# Editing a nanobody against a Spo0A C-terminal domain protein

The target is a sporulation initiation factor Spo0A C-terminal domain-containing protein from Eubacteriales, possibly a single domain of it: MDAEQLLRHLGATGRLVGFQYAAYMIDRVVREPNDIQLITKRLYPETARRFHTSASAVERAVRTLVRVIWQKEDHSFFNEVVGVPLTHSPSVSDFIDMSAAFLRRLNAQENTDESAYPSK

The binder, a nanobody (VHH), starts as: QVQLVEYGGGSVQAGGYLRLSCVASGSISSFSLVGWYRQAPGKERELVASITSSGVTAYADSVKGRFTISRDNAKNTVYLQMNSLKPEDTAVYYCAAVRIKGGFRRYWGQGTQVTVSS

Backbone model:
Amino acid sequence: MDAEQLLRHLGATGRLVGFQYAAYMIDRVVREPNDIQLITKRLYPETARRFHTSASAVERAVRTLVRVIWQKEDHSFFNEVVGVPLTHSPSVSDFIDMSAAFLRRLNAQENTDESAYPSK
Amino acid sequence: QVQLVEYGGGSVQAGGYLRLSCVASGSISSFSLVGWYRQAPGKERELVASITSSGVTAYADSVKGRFTISRDNAKNTVYLQMNSLKPEDTAVYYCAAVRIKGGFRRYWGQGTQVTVSS
Repeated sequence: MDAEQLLRHLGATGRLVGFQYAAYMIDRVVREPNDIQLITKRLYPETARRFHTSASAVERAVRTLVRVIWQKEDHSFFNEVVGVPLTHSPSVSDFIDMSAAFLRRLNAQENTDESAYPSK
Repeated sequence: QVQLVEYGGGSVQAGGYLRLSCVASGSISSFSLVGWYRQAPGKERELVASITSSGVTAYADSVKGRFTISRDNAKNTVYLQMNSLKPEDTAVYYCAAVRIKGGFRRYWGQGTQVTVSS
């Protein structure tokens, strides 16, 4: 599963400009987990350069995306991805980090051959 | 213990259609995500389509507009409708299910062969 597929499962659409920004940053943090600690210094500026915009526009567009996902009536999959029921909308940083962590765990399970057949 | 069984594989000519079924031994609503993967000879296994417990779908670019995933919770079944089949769709198709609650786990079916001849 890639970041675009995950975002669609969370209820986001490609019509939101923040969709492309979030997908790029999630994929970056999947490969380089420490980049989340540099979201303001690296991720926002580098995303902004890639998409020909400003770092503040990147942050604002992804914040709007997170709010749209959070306002869906059925965000049960979102709560399962984060591992706890949230009482408040997550920050952009937390959203990117939790989404990347989920994809890392899913990708690790693809490399583990757990059969549907019973084992001891 | 979770068992997943695939049905509906077979041989078809290019431009044809097939419908795959994945039947789970437990309730499919207990899985956060159910999907179809495929593996062609000498290739890595790839995600084709997936569906959440709430019915939200996603597709690989190579199958968008041709394949449709759906679920029937009453029958504990997930379907893959495959239309406009191409020789490149030839692979073993695997059902997979992910349970996140109680620890992250993925379960696999044994696979079903799909062969598309030109």

The site includes the target's helical residues Q5, R8, H9, F77, E80, F102, R105, L106, Q109 and E110, and loop residues such as M1, E114 and Y117. Numbering is sequential along each chain, without an antibody scheme.

Every structure and effect on binding described here comes from computation, with nothing measured experimentally. Edits are always to the binder, and each step is compared with the incumbent, the leading design at that point.

## The CDR loops around target H9 and E80

Step 1. What do S32E and T52S do? In CDR1, S32 hydrogen-bonds to target E80; in CDR2, T52 rests against target H9 and F77.

Result: The predicted effect is strongly negative, and the binder cannot be placed reliably. Glutamate may repel target E80, while serine gives up a methyl group beside the aromatic rings.

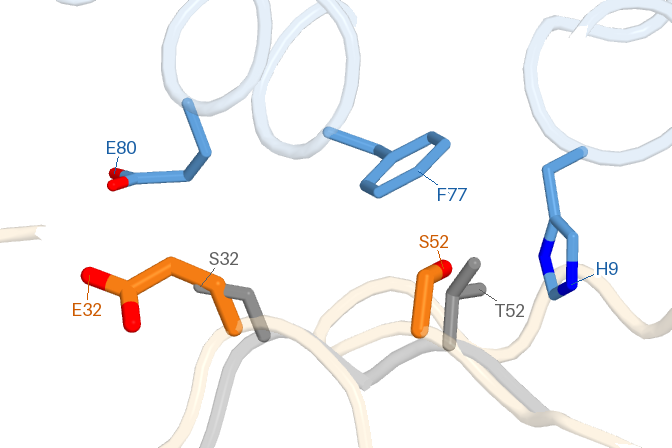
S32E and T52S near target H9, F77 and E80, with old side chains gray, new ones orange and target residues blue. Each close-up shows one of several predicted models, with close polar atoms joined by dashes; the text goes by what most predictions agree on, which may be fewer bonds.

Step 2. What about S32L with A58E? The serine bonds to target E80, and A58 in CDR2 lies against target Q5 and H9.

Result: The pair is predicted to diminish binding sharply, leaving no trustworthy pose. Leucine cannot supply serine's hydrogen bond, and glutamate may fit poorly where alanine sat.

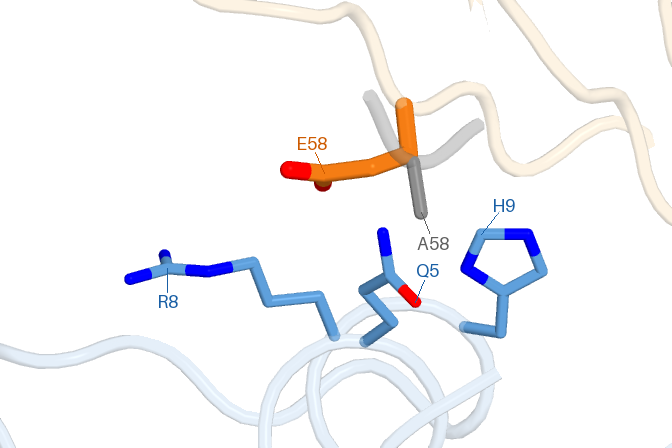
A58E with target Q5, R8 and H9.

Step 3. How do T57E and I100L fare? T57 in CDR2 only grazes target R8 and H9, while I100 in CDR3 contacts target E80 and F102.

Result: The predicted effect is large and negative, with no dependable complex. Leucine is as hydrophobic as isoleucine, so branching may matter, although the new charge at 57 could equally be responsible.

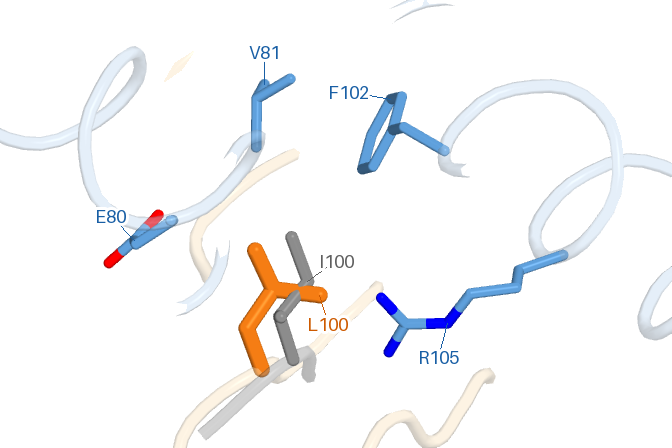
I100L with target E80, V81, F102 and R105.

Step 4. What follows from S54R and A58W in CDR2? S54 brushes target D74 and S76, and A58 meets target Q5 and H9.

Result: Predicted binding falls steeply, and the binder's placement becomes uncertain. Both side chains grow considerably and may crowd the target's surface.

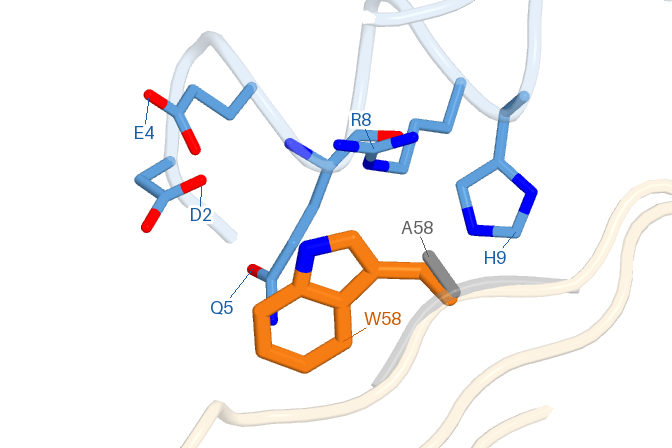
A58W, laid onto the earlier design's pose, with target D2, E4, Q5, R8 and H9.

Step 5. What happens with L33V and I100Y? L33 in CDR1 touches target M1 and H9; I100 touches target E80 and F102.

Result: These edits are predicted to diminish binding greatly, and no reliable pose emerges. Valine may fall short of leucine's partners, or tyrosine may be too bulky at 100.

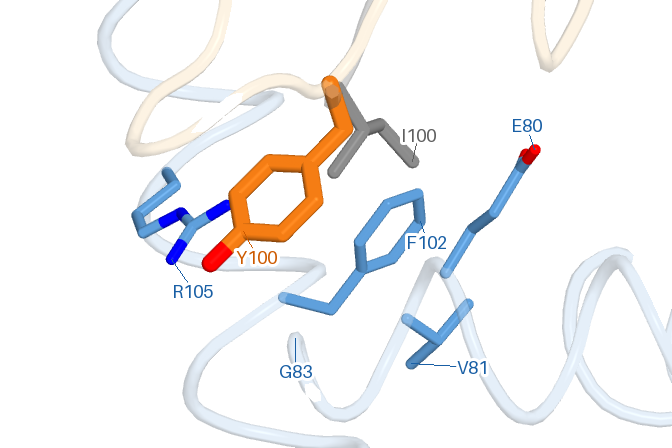
I100Y, laid onto the earlier design's pose, with target E80, V81, G83, F102 and R105.

Step 6. What do the prolines T57P and G102P do? T57 grazes target R8 and H9, and G102 in CDR3 has no lasting contact.

Result: The predicted effect is positive, and both edits enter the incumbent. The prolines add no contacts, and binder F104 loses a backbone hydrogen bond to target Q109, so contacts do not explain the gain. Proline restricts the backbone and may steady one or both loops.

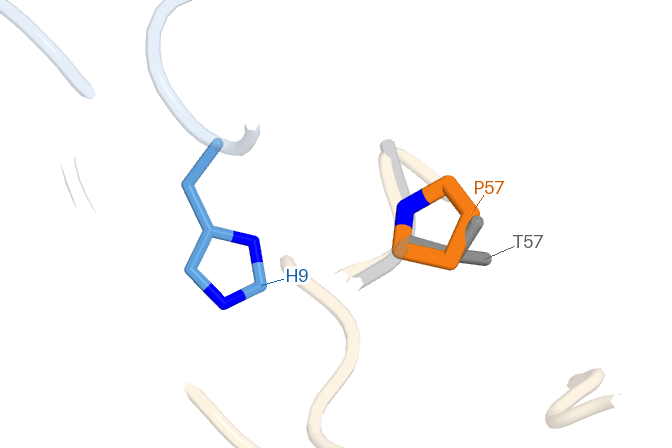
T57P with target H9.

## CDR3 along target F102 to E110, with edits in the other loops

Step 7. What about F104Y and R106H? Binder F104 lies across target F102, R105, L106 and Q109. Binder R106 touches target L106 and E110 and hydrogen-bonds to the backbone of L106.

Result: The pair is predicted to diminish binding. Tyrosine keeps phenylalanine's partners and adds a hydrogen bond to target R105. Histidine touches target L106, Q109 and E110, bonding to the backbone of E110 instead. Polar groups may not repay the cost of shedding water here.

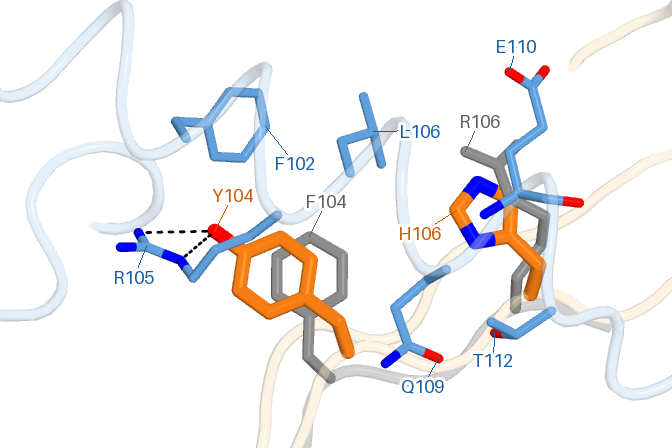
F104Y and R106H with target F102, R105, L106, Q109, E110 and T112.

Step 8. How do L33F and S54A fare? In the incumbent, L33 sits among target M1, H9, F77 and L106, while S54 skims target D74.

Result: The predicted effect is heavily negative, without a credible pose. Since S54 makes so little contact, a phenyl ring crowding leucine's niche is the likelier cause.

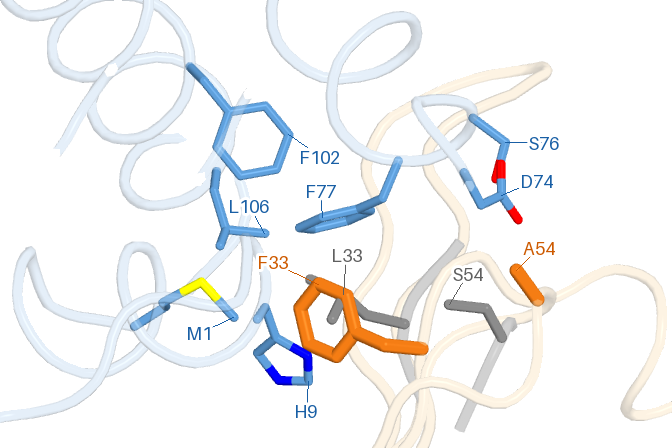
L33F and S54A with target M1, H9, D74, S76, F77, F102 and L106.

Step 9. What do S54G and R106F bring? S54 skims target D74. Binder R106 contacts target L106 and E110 and bonds to the former's backbone.

Result: Together they are predicted to boost binding, and both are carried forward. Glycine makes no persistent contact, while phenylalanine gives up the hydrogen bond and lies against target L106, Q109 and E110. A flat nonpolar ring may suit the leucine and its neighbours' aliphatic stems, though glycine could also ease the CDR2 turn.

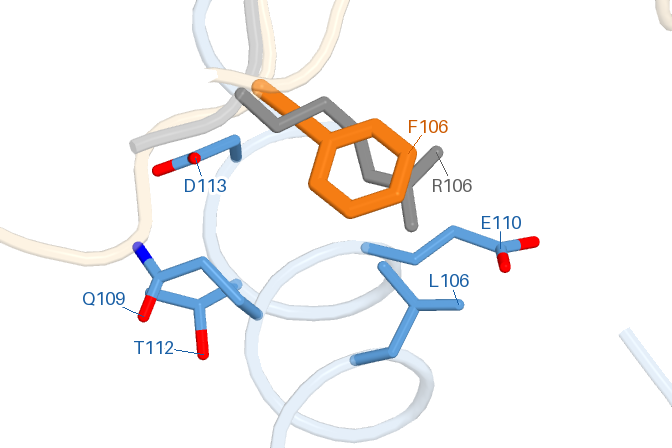
R106F with target L106, Q109, E110, T112 and D113.

Step 10. What follows from T52V and F106W? T52 rests on target H9 and F77, and binder F106 on target L106, Q109 and E110.

Result: The predicted effect is negative. Both positions keep their partners, and tryptophan hydrogen-bonds to the backbone of target L106. However, binder L33 loses target H9 and F77, and framework Y37 loses a hydrogen bond to target E110. The larger ring may disturb the surrounding fit.

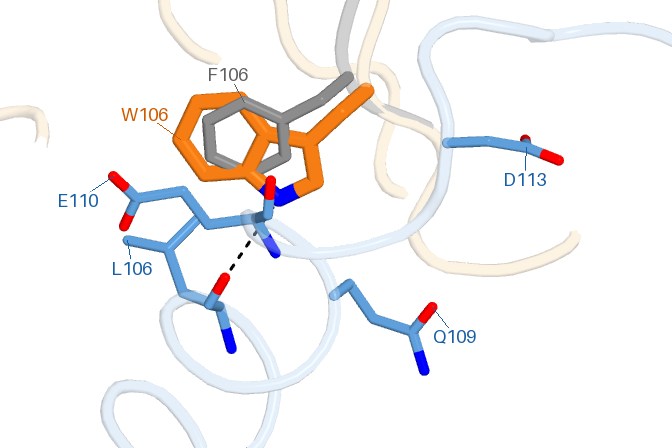
F106W with target L106, Q109, E110 and D113.

Step 11. What happens with R105G and F106Y? Binder R105 makes only glancing contact, and F106 covers target L106, Q109 and E110.

Result: The edits are predicted to diminish binding severely, and the binder has no convincing placement. Glycine may loosen CDR3, or the tyrosine hydroxyl may be poorly accommodated.

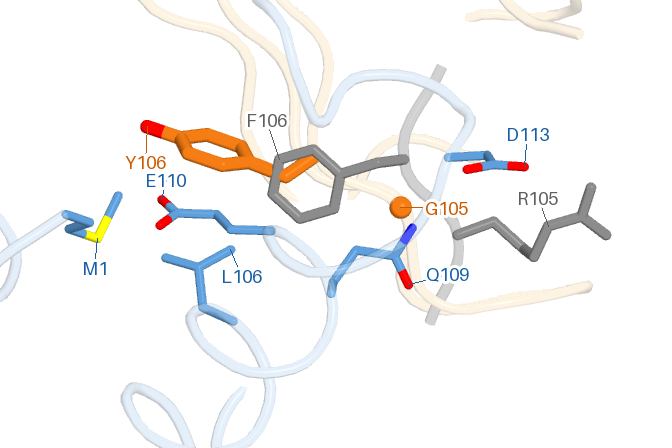
F106Y and R105G with target M1, L106, Q109, E110 and D113.

Step 12. What about A58Y and F106K? A58 meets target Q5 and H9; binder F106 meets target L106, Q109 and E110.

Result: The predicted effect is negative, and the binder settles in a different position. Tyrosine keeps alanine's partners and hydrogen-bonds to target Q5. Lysine bonds to the backbone of target L106 and A108 but leaves Q109 and E110. Binder S32 gains target F77, while L33 loses M1, H9 and F77. The new bonds apparently do not offset the lost packing.

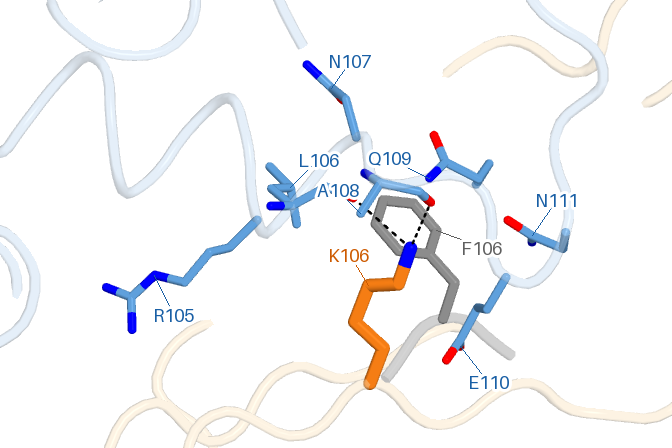
F106K with target R105, L106, N107, A108, Q109, E110 and N111.

## CDR2 and CDR3 between target H9, E80 and L106

Step 13. How do S50F and V98T fare? S50 in CDR2 hydrogen-bonds to target H9, and V98 in CDR3 touches target L106.

Result: Predicted binding drops sharply, with no reliable complex to inspect. Phenylalanine replaces a bonding hydroxyl with bulk, and threonine puts a polar group beside a leucine; either could be costly.

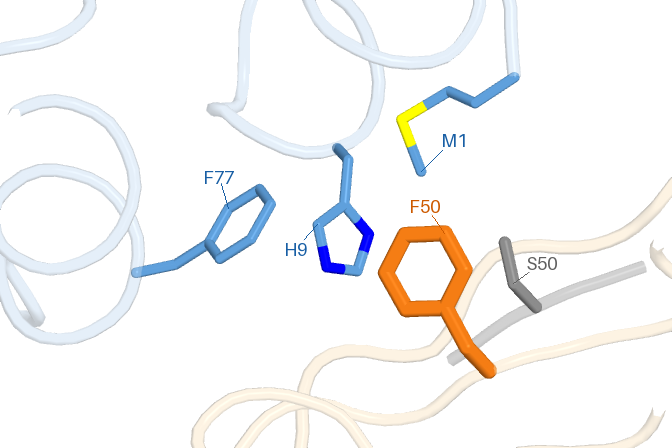
S50F with target M1, H9 and F77.

Step 14. What do S53R and V98I do? S53 in CDR2 has no regular partner, and V98 rests against target L106.

Result: The pair is predicted to boost binding and joins the incumbent. Arginine forms a salt bridge with target E80, whereas isoleucine only brushes target L106. The charge pair is the more plausible source of the gain, although neither edit is tested alone.

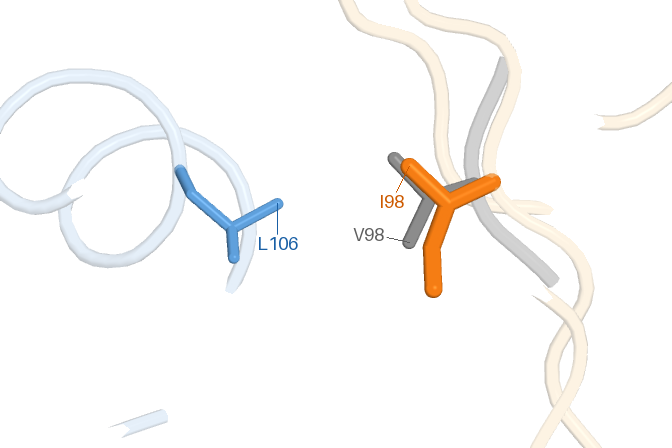
V98I with target L106.

Step 15. What follows from S50G and F106S? S50 bonds to target H9, and binder F106 covers target L106, Q109 and E110.

Result: The predicted effect is strongly negative. Glycine bonds to target H9 through its backbone, but serine merely grazes target Q109 and E110. Binder L47 gains target Q5, and A58 trades Q5 for R8. Binder L33 loses target F77, and V56 loses its backbone bond to H9. Shrinking both side chains probably leaves the interface underfilled.

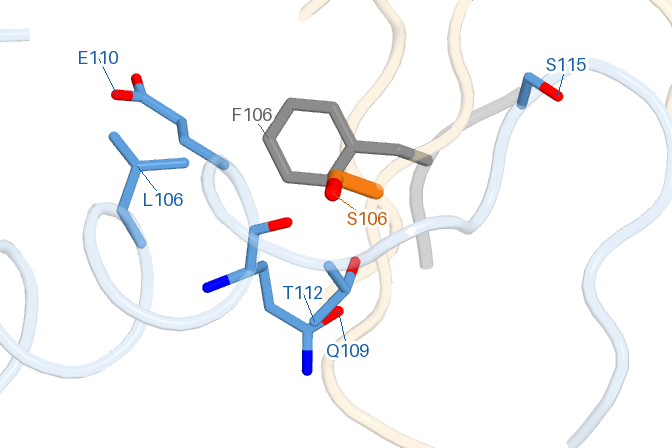
F106S with target L106, Q109, E110, T112 and S115.

## CDR3 and the interface rim

Step 16. What about F104I and R105I? Binder F104 spans target F102, R105, L106 and Q109, while binder R105 just reaches target D113.

Result: The predicted effect is positive, and the incumbent takes both edits. I104 retains the ring's partners, I105 contacts target E114, and binder I100 gains target F77, although Y37 loses its bond to target E110. Compact, branched side chains may let CDR3 sit more snugly.

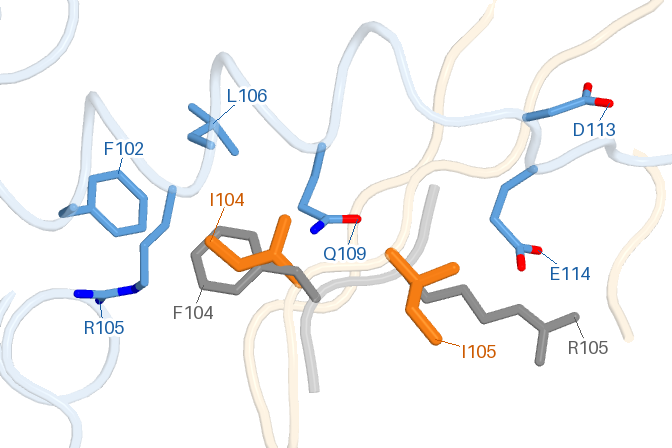
F104I and R105I with target F102, R105, L106, Q109, D113 and E114.

Step 17. What do S30R and R99L do? Neither S30 in CDR1 nor R99 in CDR3 consistently touches the target.

Result: The predicted effect is neutral, so the incumbent stays. The replacements also find no steady partner, which probably explains the small difference, though binder I105 loses target E114.

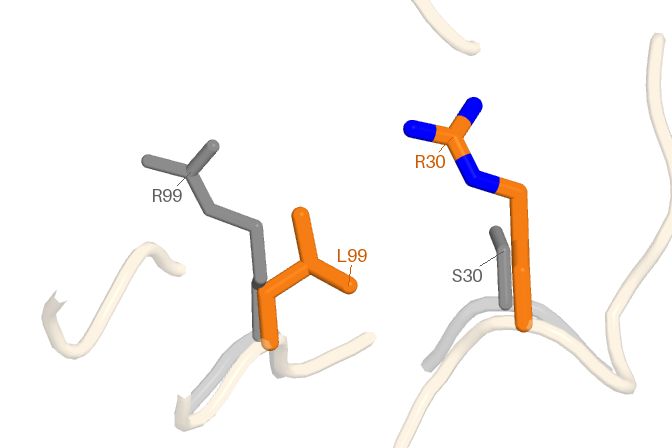
S30R and R99L, with no target residue close enough to draw.

Step 18. How do P57Y and I104Y fare? P57 grazes target R8 and H9; binder I104 contacts target F102, R105, L106 and Q109.

Result: They are predicted to diminish binding greatly. Y104 keeps those partners, and Y57 only brushes target H9. Binder L33 gains target M1 and L47 gains a backbone bond to target Q5, while I105 loses target E114. These shifts hardly explain so large a loss; removing proline's restraint or adding bulk at 104 may contribute.

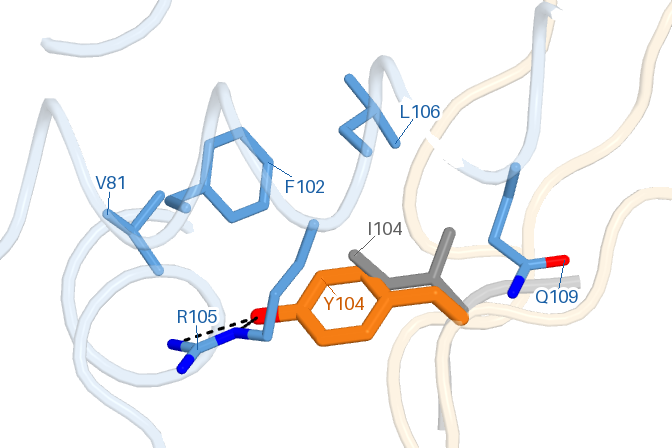
I104Y with target V81, F102, R105, L106 and Q109.

## The whole interface

The best design comes from step 16 and carries S53R, S54G, T57P, V98I, G102P, F104I, R105I and R106F. Its interface is modelled with confidence, and its predicted binding is far better than the starting design's.

Final sequence: QVQLVEYGGGSVQAGGYLRLSCVASGSISSFSLVGWYRQAPGKERELVASITRGGVPAYADSVKGRFTISRDNAKNTVYLQMNSLKPEDTAVYYCAAIRIKPGIIFYWGQGTQVTVSS

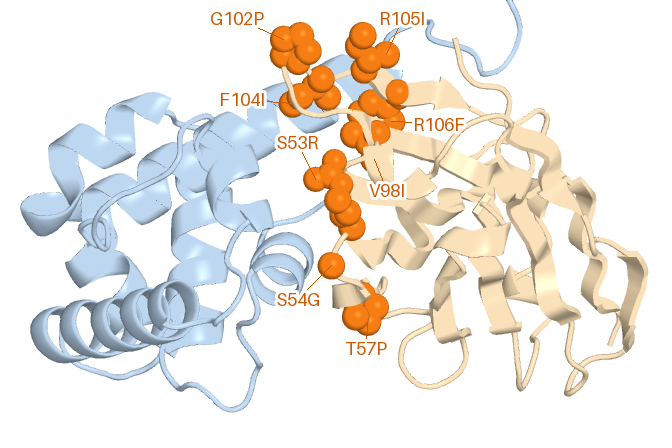
The final complex, with the target pale blue, the binder pale orange and side chains that differ from the start as orange spheres.

What does this target want? Since edits come in pairs, preferences at single positions remain inferences. Around target H9 and F77, the predictions favor keeping binder L33 and T52 for packing, S50 and the V56 backbone for hydrogen bonds to H9, and a small A58. At target E80, they favor the hydroxyl of binder S32 and the positive charge of R53.

Along target F102 to E110, they favor nonpolar side chains of particular shapes: isoleucine at binder 100 and 104, and phenylalanine at 106. Binder I105 extends the contact to target E114, and framework Y37, R45 and W108 gather around target E110. The favored design also has prolines at binder 57 and 102 and glycine at 54, perhaps for loop shape.

The predictions argue against added bulk at binder 33, 50 and 58, acid at 32, tyrosine at 104, and replacing F106 with something smaller, larger or more polar. They also caution against trading close packing for extra hydrogen bonds, which repeatedly appear in designs with weaker predicted binding.